# Nanobody changes at the surface of a PqqD family protein

The nanobody covers a largely hydrophobic patch on a PqqD family protein from Knoellia sinensis. Helices form most of this surface, with a strand alongside and acidic side chains at the rim.

Target sequence: MMFRVPDSVAYDVIEADSDHGIGSQAGAAETVYLLSLPDGVPLVLSGMGAILWLLAAEGVTDVASAVASATGESVGSIEPLIRDYLESLVADGLLEHRPV

Starting nanobody: QVQLQESGGGLVQAGGSLRLTCALSERISSIDSAGWFRQPPGKEREFVASLEVYFGTTHYTDSVKGRFTISRDNAENTLYLQMNSLKTEDTAVYYCAAIRLRRRTSPDEYDYWGQGTQVTVSS

Predicted starting complex, target first:
């Protein structure tokens, strides 16, 4: 399932301090600020929350496989968690499903 | 809002075992990390164990290493602390805590705490 950022969502990506190596294990250690226009409440994604949203926003077709490779977890163990999280972002209007 | 409900505390003899349960009101898929803290009588609250949900990484304070095990059940939205070989020094109120993957712009490190469950280890 592919995703994209809705036109109504403003975002800014701020590079996180990578002094602990956490970002090097899971990719970029970035913070994502989201705002659903015009009346949304500002939100912050960090750590895995930022990683998952960014992969989805970039149109990565298999987010679970990308994360499993980076973390050493099996796809089967994390795929249901990732799907549930990304669908919750869709439900809240912070992502949308991309037409094929 | 995330709410946390601890259970499983009680009175146990030294050398015994207990399993604490932390029920989450939100899906565990929305949690970055979760853990257990404890407050011994007359002391400050201290870290016991933590679990990073997506990385699977666990951390333990030295005094419980090898005796306590943190785990989770994703289908039940539940975090556990298995406590074996209990000592009188483990007597405390135990708290569950969690950090969400997304939050308001408030800067708290642990966003949500339970009410606590009393563990009493008698000699």
């Amino acid at each position: 399932m592919m995703f994209r950022v809705p036109d109504s969502v403003a975002y800014d990506v701020i590079e996180a301090d990578s002094d602990h190596g956490i970002g090097s294990q899971a990719g970029a250690a970035e913070t994502v600020y989201l705002l659903s226009l015009p009346d949304g409440v500002p939100l912050v994604l960090s750590g895995m929350g930022a990683i998952l949203w960014l992969l989805a926003a970039e149109g990565v077709t298999d987010v679970a496989s990308a994360v499993a490779s980076a973390t050493g977890e099996s796809v089967g163990s994390i795929e249901p968690l990732i799907r549930d999280y990304l669908e919750s972002l869709v439900a809240d209007g912070l992502l949308e499903h991309r037409p094929v | 809002q995330v709410q946390l409900q601890e259970s499983g505390g009680g009175l146990v003899q030294a050398g015994g075992s207990l399993r604490l349960t932390c029920a989450l009101s939100e899906r565990i898929s929305s949690i970055d990390s979760a853990g257990w803290f404890r407050q011994p009588p007359g002391k400050e609250r201290e870290f016991v164990a933590s679990l990073e949900v997506y990385f699977g990484t666990t951390h333990y304070t030295d005094s419980v290493k090898g005796r306590f095990t943190i785990s989770r059940d994703n289908a039940e939205n539940t975090l556990y602390l298995q406590m074996n070989s209990l000592k009188t020094e483990d007597t405390a109120v135990y708290y569950c805590a969690a950090i969400r993957l997304r939050r308001r712009t408030s800067p708290d490190e642990y966003d949500y705490w339970g009410q606590g469950t009393q563990v009493t280890v008698s000699s």

All structures and binding outcomes here are predictions, and none has been measured. Residues are numbered sequentially along each chain, not by an antibody scheme.

At the start, the binder's CDR1 loop meets target Leu81 and Asp84, CDR2 lies against the helices around Met48, and CDR3 reaches the strand at Val44. Each candidate is made from the reference, the best design so far, and compared with it.

## Y54R

With Y54R, predicted affinity decreases sharply. In the reference, CDR2 Tyr54 rests against target Met48, Leu52, Leu81 and Ile82 and hydrogen-bonds to the Leu81 backbone. The candidate has no reliable modelled placement, plausibly because a charge suits this nonpolar pocket poorly.

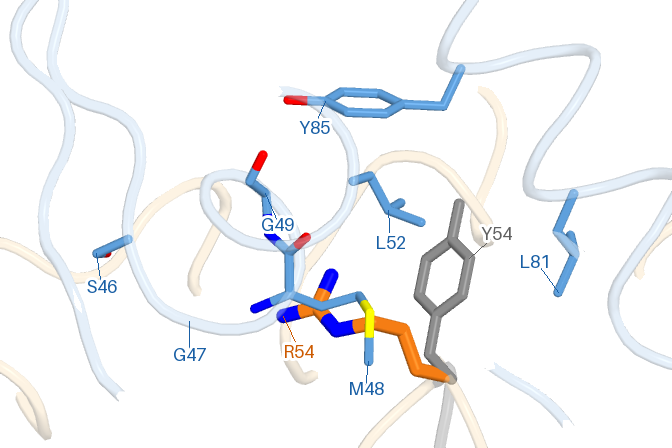
Y54R overlaid on the reference pose, with the old side chain gray, the new one orange, and target residues including Met48, Leu52 and Leu81 blue. Each close-up shows one of several predicted models, with close polar atoms joined by dashes; the text goes by what most predictions agree on, which may be fewer bonds.

## Y54K, F55S, G56N and R103L

Combining Y54K, F55S, G56N and R103L sends computed binding far down. In the reference, binder Phe55 covers target Met48 and Thr71, Gly56 grazes Glu73, and Arg103 hydrogen-bonds to Val44 and Ser46. Losing both CDR2 rings may strip away much of the packing, but the new contacts are uncertain and no change is isolated.

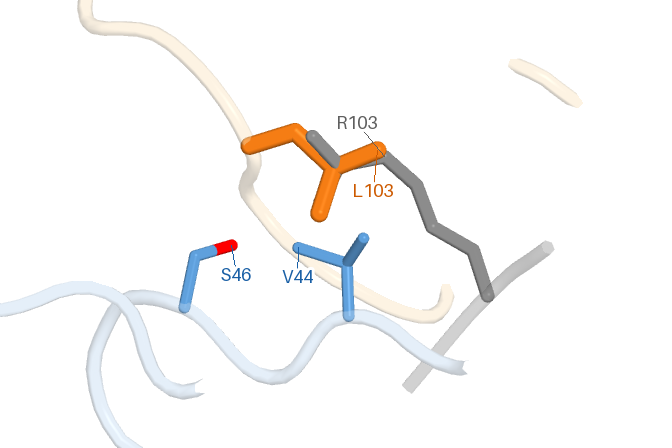
R103L superimposed on the reference pose beside target Val44 and Ser46.

## Y54L and T105V

The candidate with Y54L and T105V is expected to be a weaker binder. Leucine keeps position 54 hydrophobic but lacks tyrosine's reach and hydroxyl. CDR3 Thr105 only brushes target Val44, so the pocket change seems the likelier cause, though no dependable pose supports this.

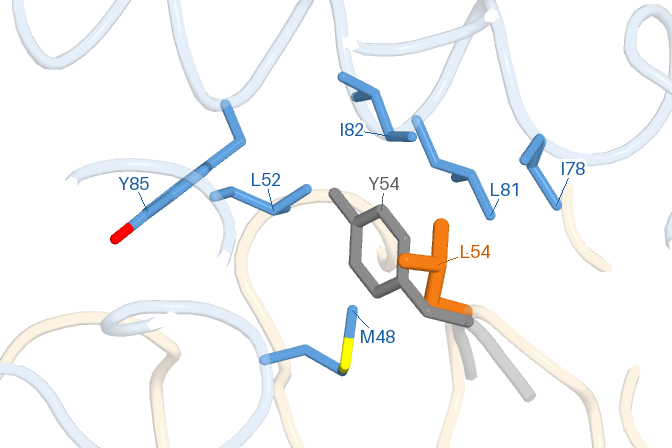
Y54L among target Met48, Leu52, Leu81 and Ile82.

## Y54N

Computed binding goes down steeply with Y54N. The model cannot place this candidate with confidence. Asparagine can form hydrogen bonds, but it is probably too short and polar to replace a ring among the target's nonpolar side chains.

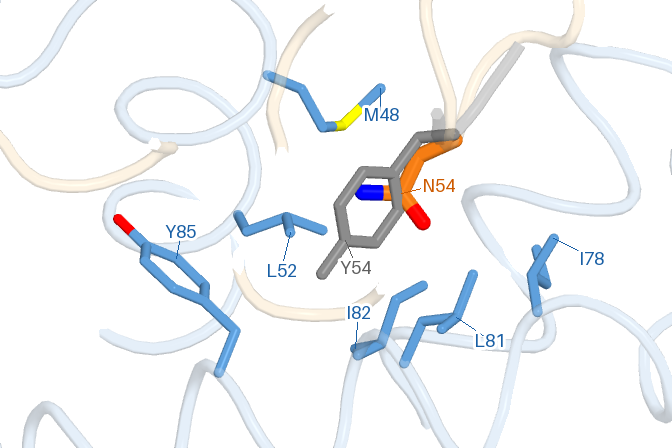
Y54N with target Met48, Leu52, Ile78 and Ile82.

## S29L, Y54F, L101R and R102N

Together, S29L, Y54F, L101R and R102N greatly decrease predicted affinity. The binder gives up the Tyr54 hydroxyl, the Ser29 hydroxyl near target Asp84, and the Arg102 salt bridge to target Asp92. A charge also replaces binder Leu101, which sits against target Met48, Gly49 and Tyr85. Any of these could matter, and the pose is unresolved.

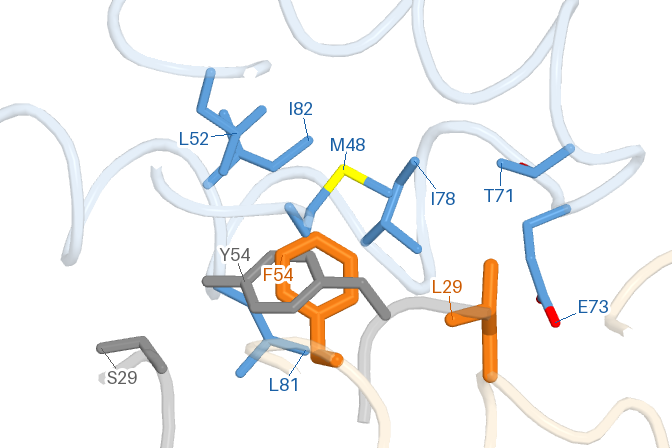
Y54F and S29L with target Met48, Leu52, Ile78 and Leu81.

## S29M, Y54F, L101S and R103T

A much weaker binder is expected from S29M, Y54F, L101S and R103T. Serine probably cannot supply the packing of binder Leu101, and phenylalanine cannot make tyrosine's side-chain hydrogen bond. With all three loops altered and no trustworthy pose, the cost of Y54F itself remains unknown.

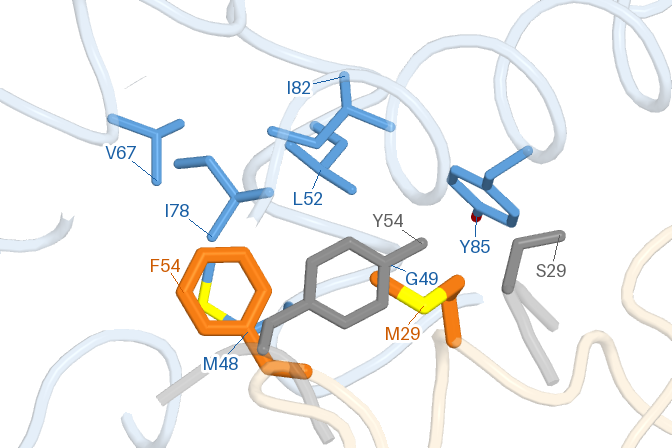
Y54F and S29M with target Met48, Leu52, Ile82 and Tyr85.

## F55Y

On its own, F55Y makes predicted affinity decrease sharply. It merely adds a hydroxyl to the CDR2 ring lying on target Met48 and Thr71. That group may crowd the site or lack a polar partner, but the candidate's placement is too uncertain to tell.

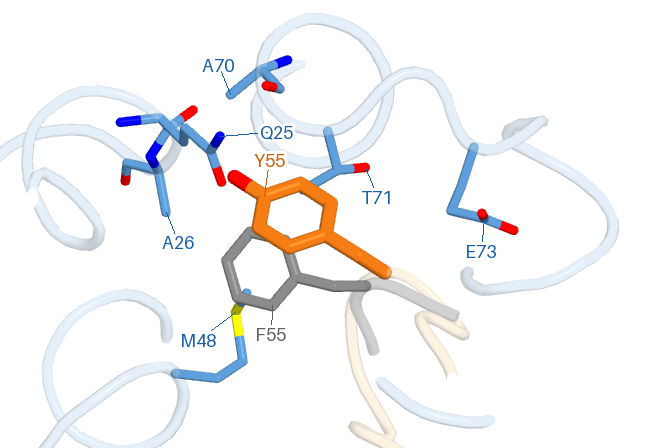
F55Y overlaid on the reference pose near target Met48, Thr71 and Glu73.

## S29I, Y54H, R104W and T105M

With S29I, Y54H, R104W and T105M, computed binding goes far down. Binder Arg104 and Thr105 only skim the target strand, whereas Ser29 hydrogen-bonds to target Asp84 and Tyr54 occupies the pocket. No clear pose emerges, so the loss could reflect the smaller, more polar histidine, the missing serine hydroxyl or added CDR3 bulk.

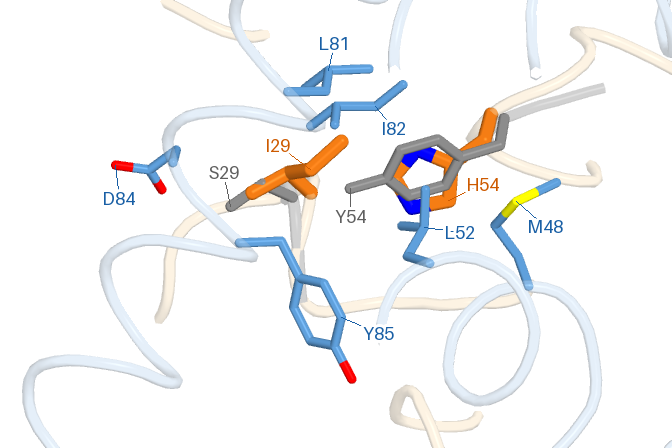
Y54H and S29I laid onto the reference pose near target Met48, Leu81 and Asp84.

## R27L and R103K

Predicted affinity decreases with R27L and R103K. Leucine cannot keep the salt bridge from CDR1 Arg27 to target Asp84, and lysine may not reproduce the hydrogen bond from binder Arg103 to target Ser46. Both explanations are tentative without a reliable model of the complex.

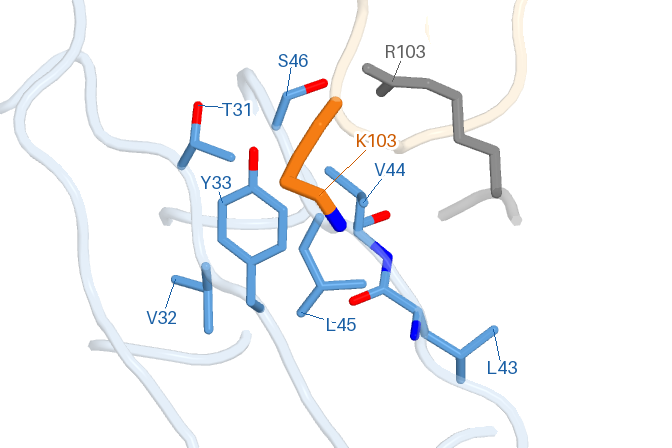
R103K superimposed on the reference pose beside target Tyr33, Val44 and Ser46.

## Y54L and T105L

Pairing Y54L with T105L gives what is expected to be a weaker binder. Its contacts are uncertain, but both Leu54 candidates lose less than those with charged or polar replacements, consistent with a pocket that prefers nonpolar groups. The starting design is still the reference.

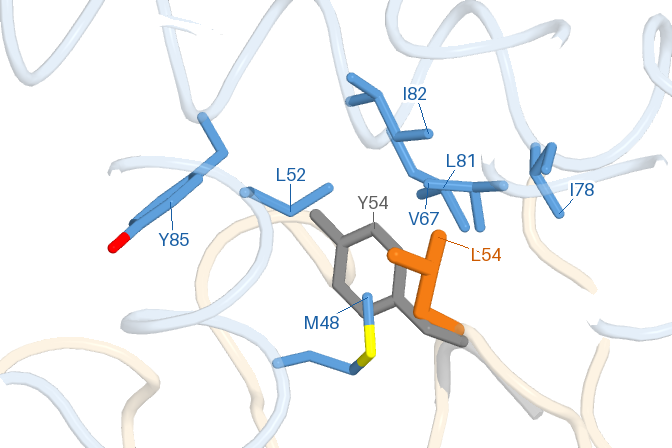
Y54L with target Met48, Leu52, Val67 and Ile82.

## G56S

Computed binding goes up with G56S. Where CDR2 Gly56 hardly reaches target Glu73, serine hydrogen-bonds to it through both backbone and side chain. Binder Val53 also settles against target Leu81. A small hydrogen-bond donor appears to suit this acidic rim, and G56S is carried forward.

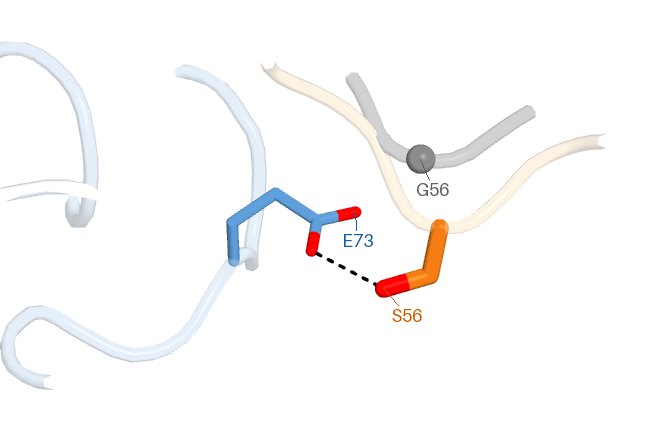
G56S beside target Glu73.

## E52Y and R102D

Predicted affinity increases with E52Y and R102D. In CDR3, Arg102 contacts target Leu45 and Leu89 and forms a salt bridge with Asp92, whereas the new aspartate lies against target Leu43 and Leu45. Binder position 52, in CDR2, has no persistent target contact before or after. These contacts do not readily explain the gain, and both changes join the reference.

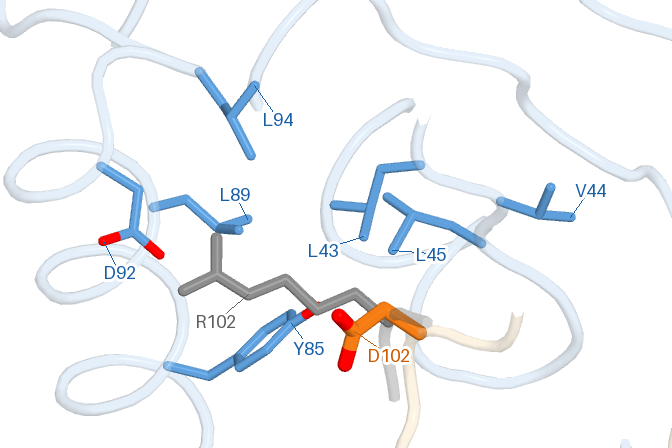
R102D with target Leu43, Leu45, Leu89 and Asp92.

## R104K

R104K leaves computed binding essentially unchanged. Binder Arg104 leans on target Leu43 in the reference, while lysine finds no lasting partner and the pose shifts. This suggests that the arginine's contact is dispensable, and the reference stays as it is.

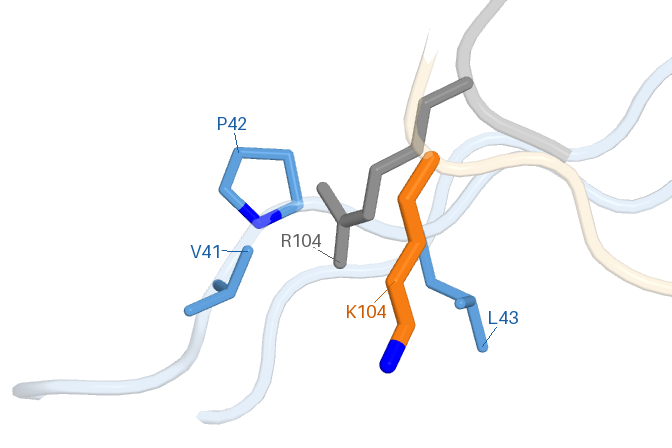
R104K near target Val41, Pro42 and Leu43.

## R27N, S29R, V53N and R103D

The candidate carrying R27N, S29R, V53N and R103D is expected to be a weaker binder. The nanobody shifts, and CDR1 leaves target Asp84 as its new Arg29 pairs with target Glu73. Binder position 53 loses its packing on target Leu81, and position 103 its backbone bond to target Val44.

Binder Tyr54 also moves off target Leu52 and Leu81 toward Glu73. New contacts from binder Asp32 to target Gly47 and Met48 apparently do not compensate.

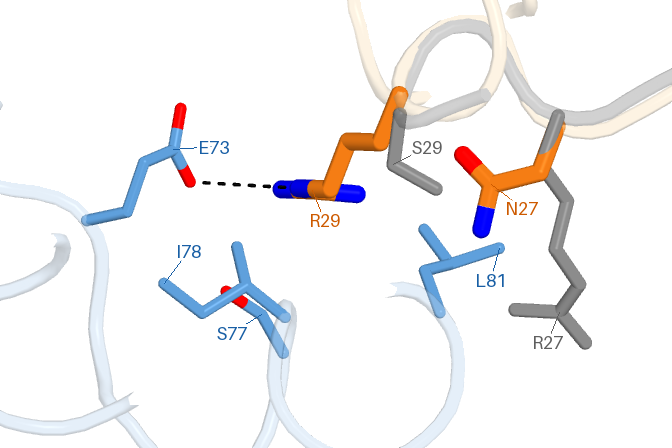
S29R and R27N near target Glu73, Ser77 and Leu81, with the old binder laid onto the new pose.

## F55L, R104P, P107A and D108N

With F55L, R104P, P107A and D108N, computed binding goes up. Binder Leu55 keeps contact with target Thr71 and Glu73 but not Met48. Binder Pro104 retains the packing on target Leu43, which binder Asp102 now leaves, and positions 107 and 108 still make no regular contact.

The unchanged binder Thr105 gains packing on target Tyr33 and Pro42, plus a backbone hydrogen bond to Pro42. Proline may hold CDR3 in a shape that follows the strand, although no single change can take the credit. All four are carried forward.

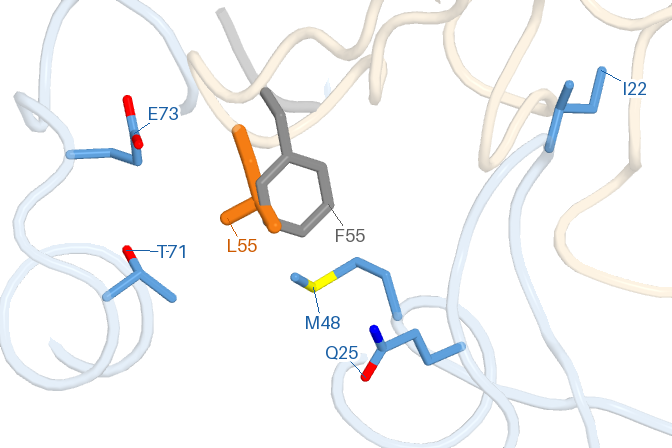
F55L with target Met48, Thr71 and Glu73.

## Y54S and L101I

Predicted affinity decreases greatly with Y54S and L101I. Serine is probably too small for the pocket that Tyr54 fills. Isoleucine branches close to the main chain and might disturb binder Leu101's packing or its backbone bond to target Ser46. No convincing pose is available to test either idea.

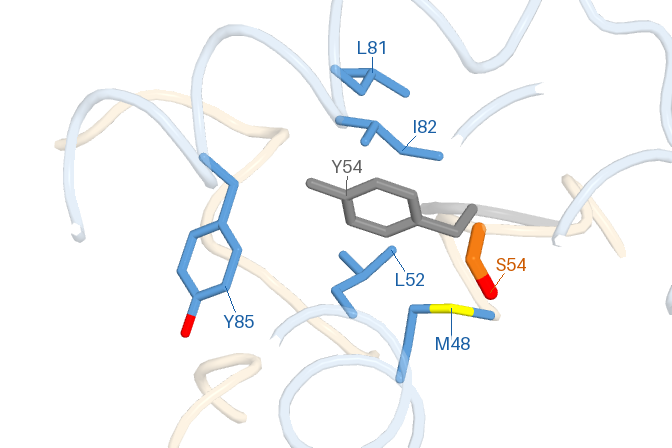
Y54S overlaid on the reference pose among target Met48, Leu52, Leu81 and Ile82.

## S30P and D32S

A far weaker binder is expected with S30P and D32S. In CDR1, Ser30 only grazes target Tyr85, and Asp32 lightly touches target His20, Gly21 and Met48. Such faint contacts do not explain the loss, and the new placement is uncertain. An altered loop shape is one possibility.

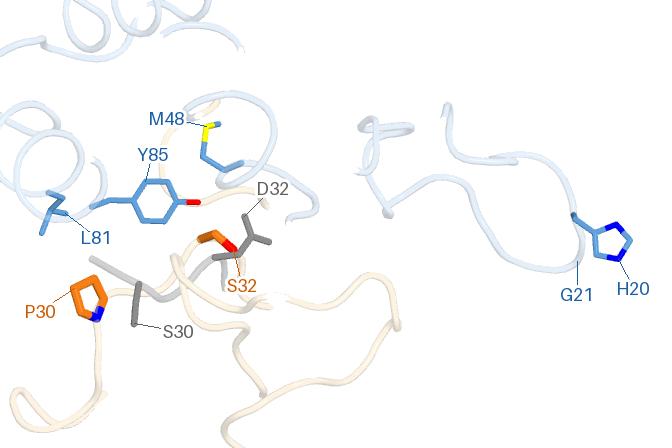
D32S and S30P with target His20, Gly21, Met48 and Tyr85.

## The design with E52Y, F55L, G56S, R102D, R104P, P107A and D108N

The best design overall carries these seven changes, and its predicted affinity is far above that of the start.

Final nanobody: QVQLQESGGGLVQAGGSLRLTCALSERISSIDSAGWFRQPPGKEREFVASLYVYLSTTHYTDSVKGRFTISRDNAENTLYLQMNSLKTEDTAVYYCAAIRLDRPTSANEYDYWGQGTQVTVSS

Its confidently modelled interface also takes in the target loop from His20 to Gly23. Binder Phe37, Phe47, Ser50 and Ile99 gather around target Ile22. In this model, binder Tyr52 hydrogen-bonds to the backbone of target His20, and binder Asp102 to target Tyr85.

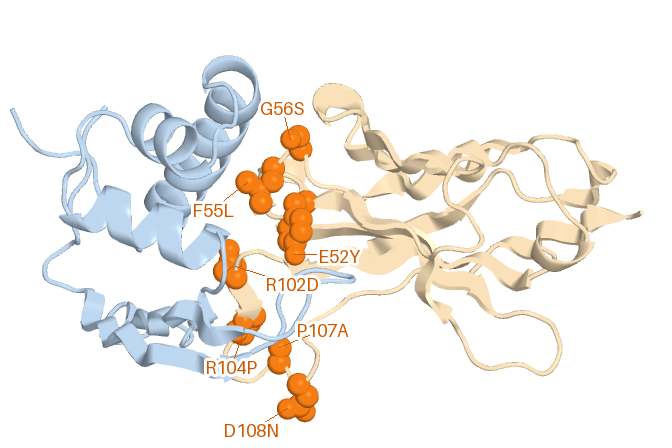
The whole final complex, with the target pale blue, the binder pale orange and side chains that differ from the start as orange spheres.

## What this target wants from a binder

The predictions favor tyrosine at binder position 54, with its ring among target Met48, Leu52, Leu81 and Ile82 and a hydrogen bond to the Leu81 backbone. Beside it, they favor nonpolar leucine or phenylalanine at 55 and a small donor, serine, at 56 for target Glu73.

In CDR3, the favored design keeps Leu101 against target Met48 and Tyr85 and makes backbone bonds to target Pro42, Val44 and Ser46. Binder Asp102 and Pro104 fit this arrangement, though neither is tested alone. In CDR1, it keeps Arg27 and Ser29 as charged and polar partners for target Asp84.

The predictions argue most directly against arginine or asparagine at binder position 54 and tyrosine at 55. Replacing Arg27, Ser29, Ser30, Asp32, Leu101 or Arg103 of the binder also looks risky, although that evidence comes only from combined changes.